The starting design, a 113-residue nanobody (VHH), had no reliably predicted position on its target, a DUF2203 domain-containing protein from Pyrobaculum. All structures and outcomes here were computed, and none was confirmed by experiment.

Target: MRLFTLKEANEIIKELRPLLLPVVQTARRWDSLTPQEMEEMERQAEWLLKAAAEMGFIIRDFVNGIVDFPAVTKNGEFVYLCWKVDEPEVMFYHGPEGFRGRRRINPELFQ

Starting design: QVQLVESGGGLVQPGRSLRLSCAASGYNTSLSEMAWYRQAPGKQRELVASIMLSDSKNYADSVKGRFTISRDNGKNTVYLQMNSLKPEDTAVYYCNVAGSDYWGQGTQVTVSS

Predicted complex (target, then binder):
Amino acid sequence: MRLFTLKEANEIIKELRPLLLPVVQTARRWDSLTPQEMEEMERQAEWLLKAAAEMGFIIRDFVNGIVDFPAVTKNGEFVYLCWKVDEPEVMFYHGPEGFRGRRRINPELFQ
Amino acid sequence: QVQLVESGGGLVQPGRSLRLSCAASGYNTSLSEMAWYRQAPGKQRELVASIMLSDSKNYADSVKGRFTISRDNGKNTVYLQMNSLKPEDTAVYYCNVAGSDYWGQGTQVTVSS
Repeated sequence: MRLFTLKEANEIIKELRPLLLPVVQTARRWDSLTPQEMEEMERQAEWLLKAAAEMGFIIRDFVNGIVDFPAVTKNGEFVYLCWKVDEPEVMFYHGPEGFRGRRRINPELFQ
Repeated sequence: QVQLVESGGGLVQPGRSLRLSCAASGYNTSLSEMAWYRQAPGKQRELVASIMLSDSKNYADSVKGRFTISRDNGKNTVYLQMNSLKPEDTAVYYCNVAGSDYWGQGTQVTVSS
């Protein structure tokens, strides 16, 4: 499993945001999509899932645009750096408890 | 707007099976990683099983080989098949959109002789 630094995660989201945000906006109106719109959204989502798998980060949710990057703190704790697509940068992390338990990043804890 | 409704809980004897369902409305479960959590009295909520967008599945060690998570995208429903139930499986079971604040209200599972 690839582990990400905060810098790497923040570099990735710069390229990811313009690709993910349109899919998220479309997914939020999923109940009103034409079949063509649904199919196009599904193709875009599938491409993003393949790209995420190749790069080693995790798209958790296309409706809320939640993305996790496996990481380790300086103390050796395994965590996820966590980003929502509407957030300007990666500002939070969480353990296995998930998004609800996410805490604000202390930069001294990560590289 | 988003509703997750768990069902299928109950009182059962050890060794028996239950199937939990999580019906979603206002949300398309095929677009998110879905999870089951459980919470016993006085304990923290713990992950039981998750199903990724790729249909890859993860399980807590305590339930591996006994529980199976699945989903039916046509019904917008996620399932937890619980076999060989033990008293330590007693808890309220919650469906969750993984990594989000969307939770159901829970269904009680009680395993008692």

Residues are numbered sequentially along each chain, without an antibody numbering scheme, and belong to the binder unless marked as the target's.

## M52E+S100T

This mutant swapped M52 in CDR2 and S100 in CDR3, neither of which had contacts that could be assigned. What followed was a gain in predicted binding, and it became the current lead. In the pose that emerged, E52 grazed target I58 and R60, and T100 grazed target N64 and F99. Such light contacts did not explain the gain.

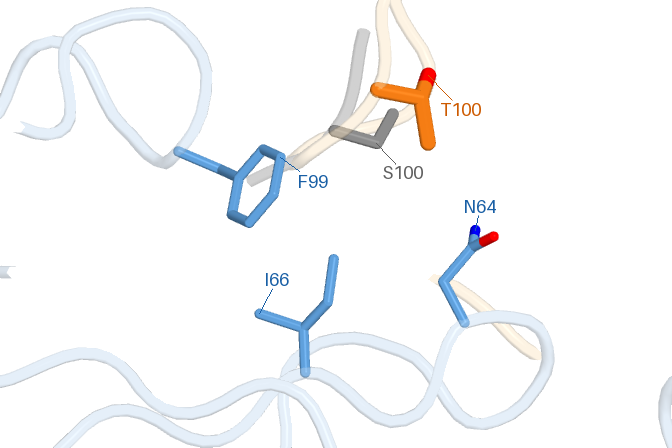
S100T near target N64, I66 and F99, with the old side chain gray, the new one orange and target residues blue. Here and below, any dashes link polar atoms that lie close in one sampled model; the text follows the consensus of the predictions, so the two can differ.

## L31R+G99N

L31 in CDR1 rested against target A27 and V63 and shared a backbone hydrogen bond with target F62. G99 in CDR3 brushed target I66 and F99. Predicted binding went down sharply, leaving no dependable pose. Arginine's charge probably suited that hydrophobic patch poorly, though G99N may also have contributed.

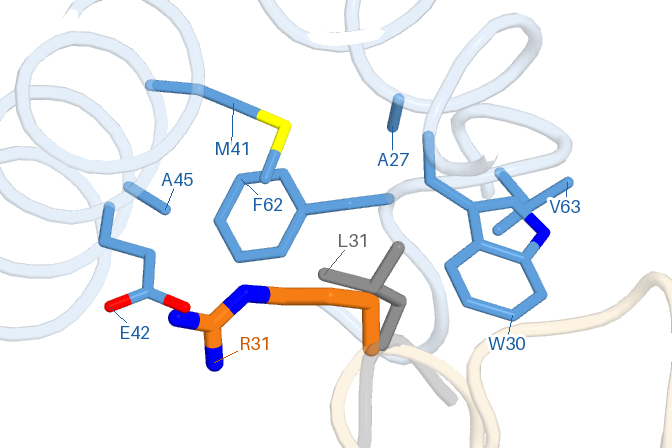
L31R among target A27, W30, M41, F62 and V63.

## N28D

N28 in CDR1 lay against target W30. The model said N28D greatly weakened the interface, and the binder could no longer be placed. Aspartate is shaped much like asparagine, so the likely cause was its negative charge or the loss of the amide's hydrogen-bond donor.

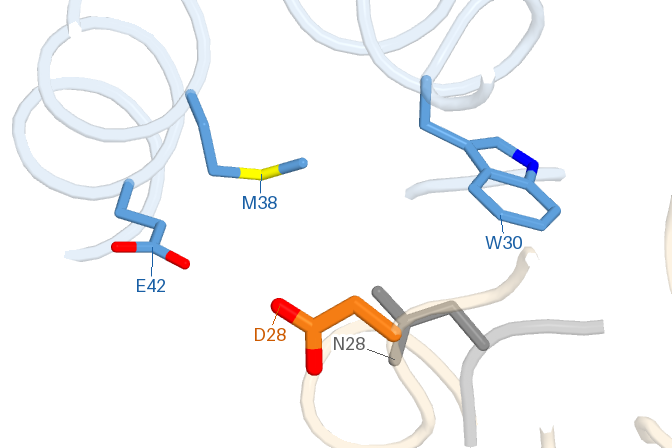
N28D beside target W30, M38 and E42.

## G26R+L31V

G26 in CDR1 had no consistent partner, while L31 met target A27, F62 and V63. For this mutant, predicted affinity fell far below the current lead's, and the pose became uncertain. Valine may have filled leucine's space poorly, or the loop may have needed glycine's flexibility.

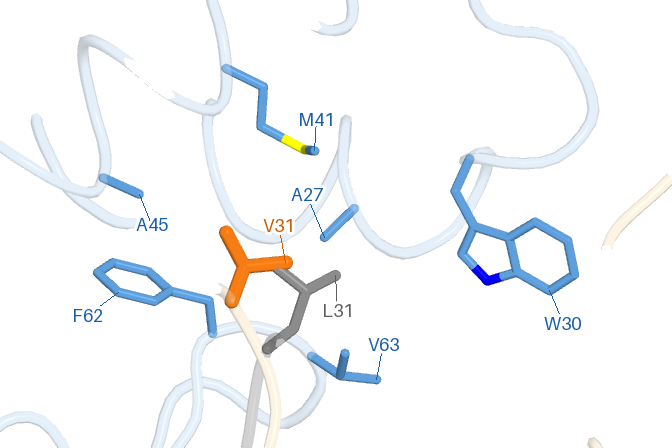
L31V among target A27, W30, M41, F62 and V63.

## G26S+E52W

G26 made no lasting contact, and E52 only skimmed target I58 and R60. With these swaps, modelled binding came out weaker than for the current lead. No trustworthy pose remained to show whether the bulky tryptophan or the lost glycine was responsible.

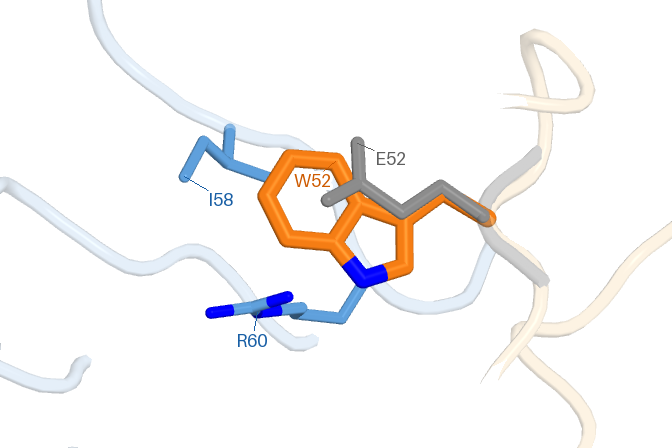
E52W near target I58 and R60.

## G26L+E33N

This mutant changed G26 along with E33, a CDR1 residue that held target R60 through a salt bridge, close packing and a backbone hydrogen bond. A large predicted loss followed, with no settled pose. Neutral asparagine cannot form that salt bridge, a plausible cause, although G26L was not tested separately.

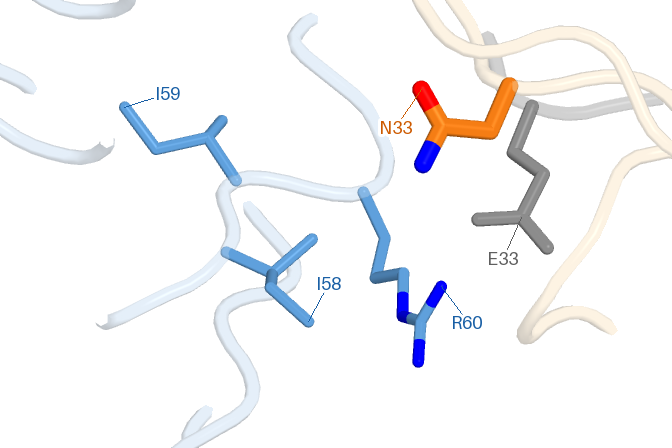
E33N beside target I58, I59 and R60.

## L31G+G99L

L31 sat against target A27 and V63, and G99 lightly touched target I66 and F99. Expected binding went down steeply, and the binder's position was unresolved. Glycine probably gave up hydrophobic packing and loosened CDR1, but the part played by L99 was unclear.

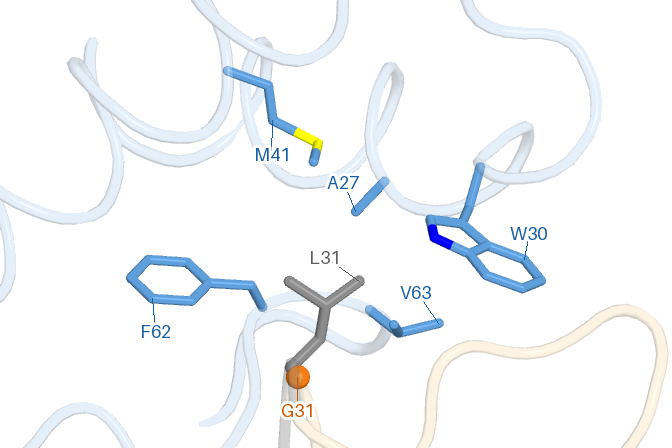
L31G among target A27, W30, M41, F62 and V63.

## Y27K+L31T

Y27 in CDR1 hydrogen-bonded to target D61 and N64 and, like L31, leaned on target V63. The model said these swaps severely weakened the interface, and it offered no reliable placement. Replacing both side chains with more polar ones probably disrupted the packing around target V63.

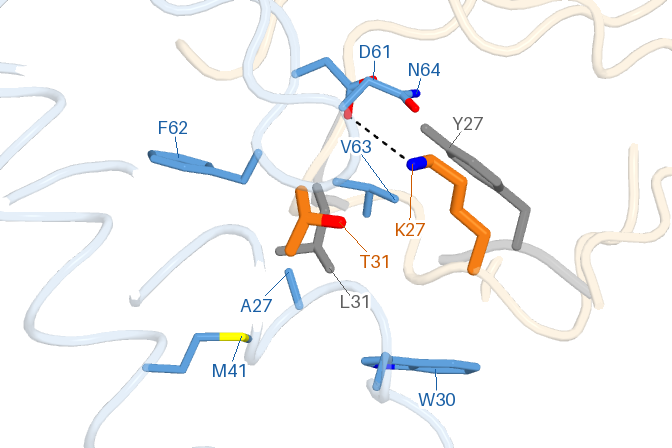
Y27K+L31T near target A27, D61, F62, V63 and N64.

## N28G+G99R

N28 rested on target W30, while G99 just reached target I66 and F99. Predicted affinity stayed about level, and the current lead was kept.

The pose shifted. R99 lay against target F99 and R60, bringing two positive charges together, and G28 only grazed target W30. G26 gained a backbone hydrogen bond to target D31, but Y27 lost its bonds to target D61 and N64, and L31 left target V63. Gains and losses may have cancelled out.

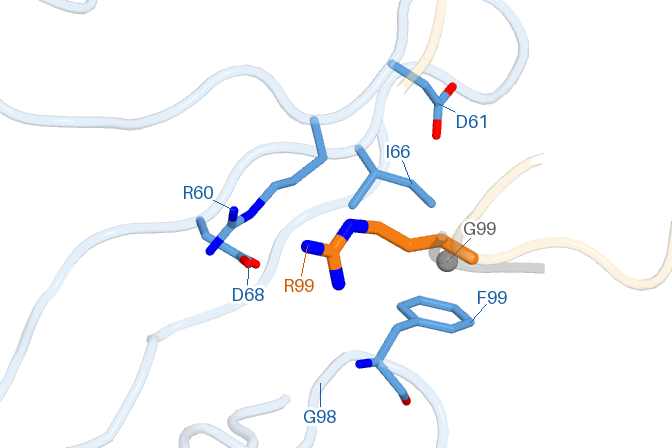
G99R near target R60, D68, G98 and F99.

## S32G+L53V

S32 in CDR1 sat against target D61 and hydrogen-bonded to it. L53 in CDR2 contacted target L49, I59, R60 and F62. With these swaps, predicted binding came out much stronger, and both joined M52E+S100T in the current lead.

G32 only brushed target R60 and D61, while V53 kept the hydrophobic contacts with target L49 and F62. Y27 lost its bond to target N64, and L31 its packing with target A27. These losses did not explain the improvement, though smaller residues at one or both positions may have let the loops settle with less strain.

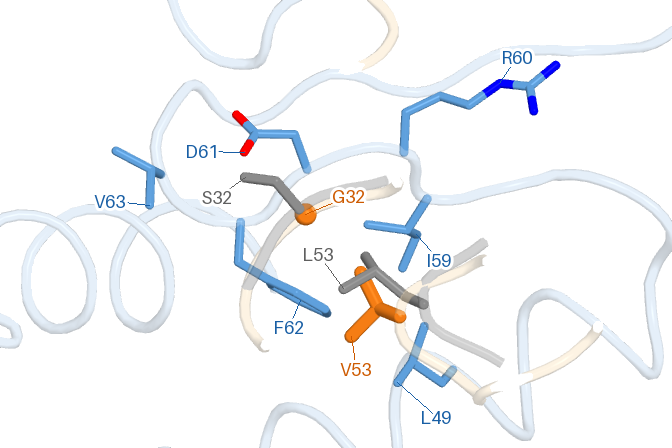
S32G+L53V beside target L49, I59, R60, D61 and F62.

## Y27W+V53R

This mutant replaced Y27, which bonded to target D61 and touched target V63, and V53, which met target L49 and F62. The result was heavily impaired predicted binding and no dependable pose. Tryptophan lacks tyrosine's hydroxyl, and arginine would bring charge to a hydrophobic patch, so either could have been at fault.

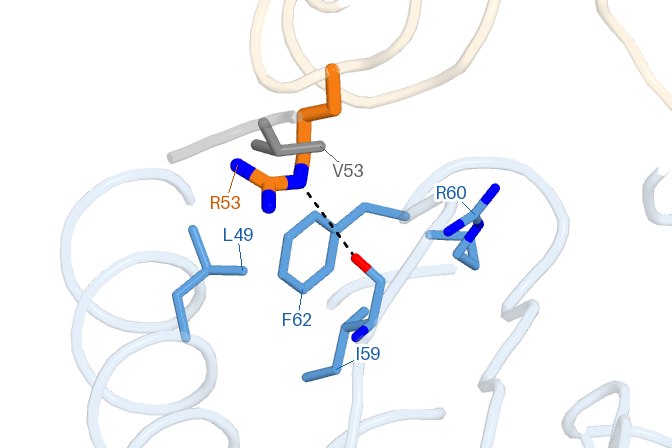
V53R near target L49, I59, R60 and F62.

## V97R

V97 in CDR3 made only glancing contact with target D61. With arginine there, predicted binding went down. R97 formed a salt bridge with target D61, but framework Y37 lost its packing against target G98. The new charge pair apparently did not repay that loss or the cost of accommodating a long, charged side chain.

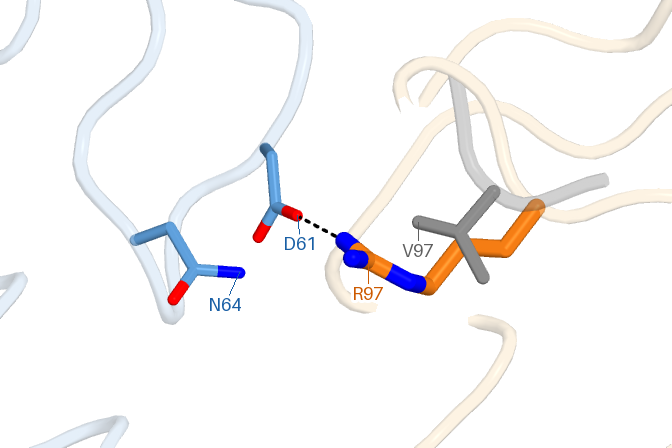
V97R beside target D61 and N64.

## L31W+E33L

L31 now nestled against target W30, M41 and V63, keeping its backbone bond to target F62, and E33 still paired with target R60. The model said the swaps greatly weakened the interface, leaving the pose undetermined. Tryptophan may have crowded the patch, and leucine could not replace the salt bridge.

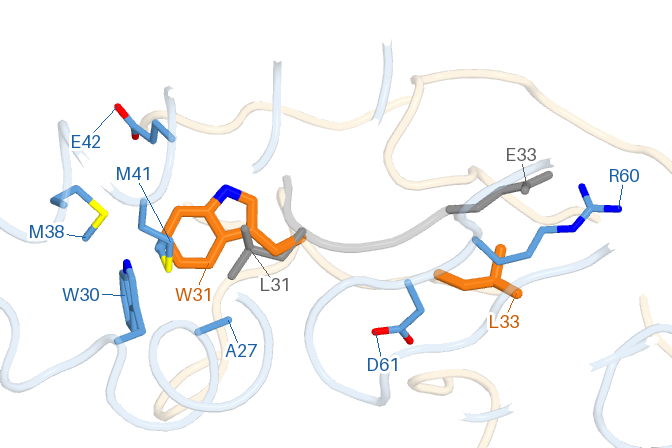
L31W+E33L near target W30, M41, R60 and D61.

## L31Y+V53W

The L31 side chain touched target W30, M41 and V63, while V53 touched target L49 and F62. For this mutant, computed affinity fell far below the current lead's, with no convincing pose. One or both aromatic side chains were probably too large for their sites.

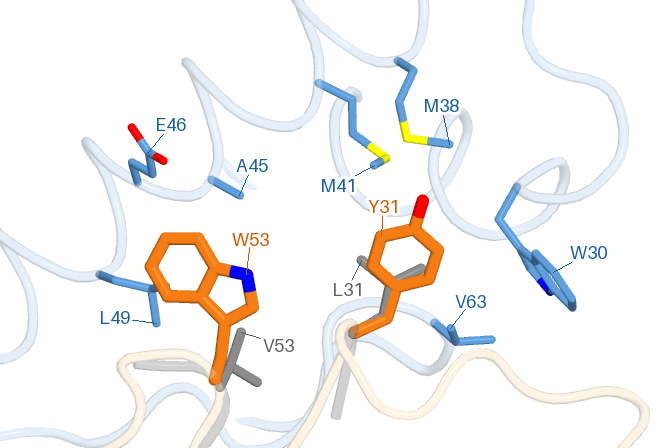
L31Y+V53W laid onto the earlier design's pose, near target W30, M41, L49 and V63.

## G99F

G99 had only faint contact with target I66, K84 and F99. With G99F, predicted binding came out stronger, and the mutant became the current lead. The binder's new F99 pressed against target R60, H94 and G98, while Y37 lost its packing with target G98. The ring probably covered enough additional surface to outweigh that loss.

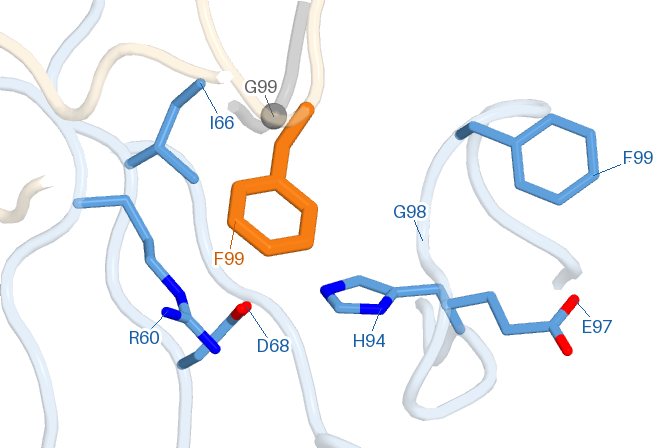
G99F among target R60, H94, G98 and F99.

## G32D+Y102Q

This mutant swapped G32, which skimmed target R60 and D61, and Y102 in CDR3, which grazed target N64. A steep drop in predicted binding followed, and no reliable pose remained. Aspartate may have been crowded or repelled by target D61, though losing the tyrosine could also have mattered.

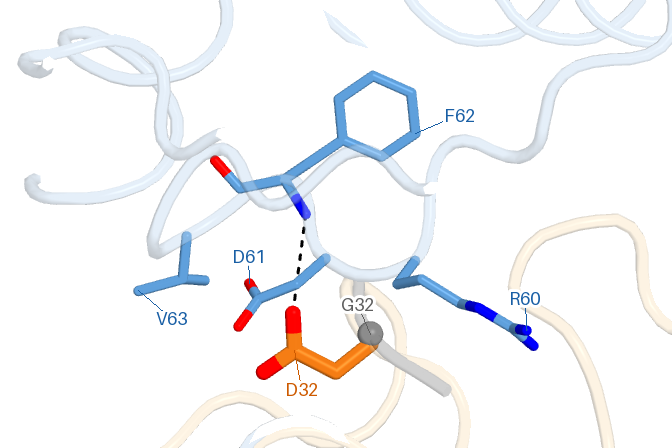
G32D beside target R60, D61, F62 and V63.

## The final design and what the target favors

The best design carried S32G+M52E+L53V+G99F+S100T. Its predicted binding was far better than the starting design's, and its interface was modelled with confidence.

Final design: QVQLVESGGGLVQPGRSLRLSCAASGYNTSLGEMAWYRQAPGKQRELVASIEVSDSKNYADSVKGRFTISRDNGKNTVYLQMNSLKPEDTAVYYCNVAFTDYWGQGTQVTVSS

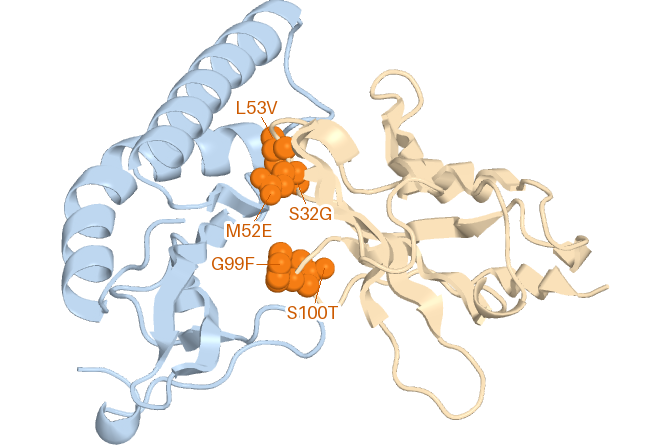
The whole final complex, with the target pale blue, the binder pale orange and side chains that differ from the start as orange spheres.

The predictions favored a CDR1 laid along target residues R60 to V63. They favored an acid at 33 to pair with target R60, and a medium-sized hydrophobic leucine at 31 against target W30, M41 and V63, with both positions also making backbone hydrogen bonds. Y27 supplied a hydroxyl for target D61 and a ring for target V63, while neutral N28 lay on target W30.

Around that core, they favored glycine at 32 together with a compact hydrophobic valine at 53 facing target L49 and F62, and an aromatic ring at 99 against target R60, H94 and G98. Framework Y37 and W103 covered target F99. E52 and T100 helped as a pair despite making little contact.

Single swaps argued against aspartate at 28 and arginine at 97, even with the latter's salt bridge. Every mutant that replaced G26, Y27, L31 or E33, put a large residue at 53 or placed an acid at 32 was also predicted to bind worse. Those swaps came in pairs, so individual blame was uncertain, but the predictions favored avoiding them.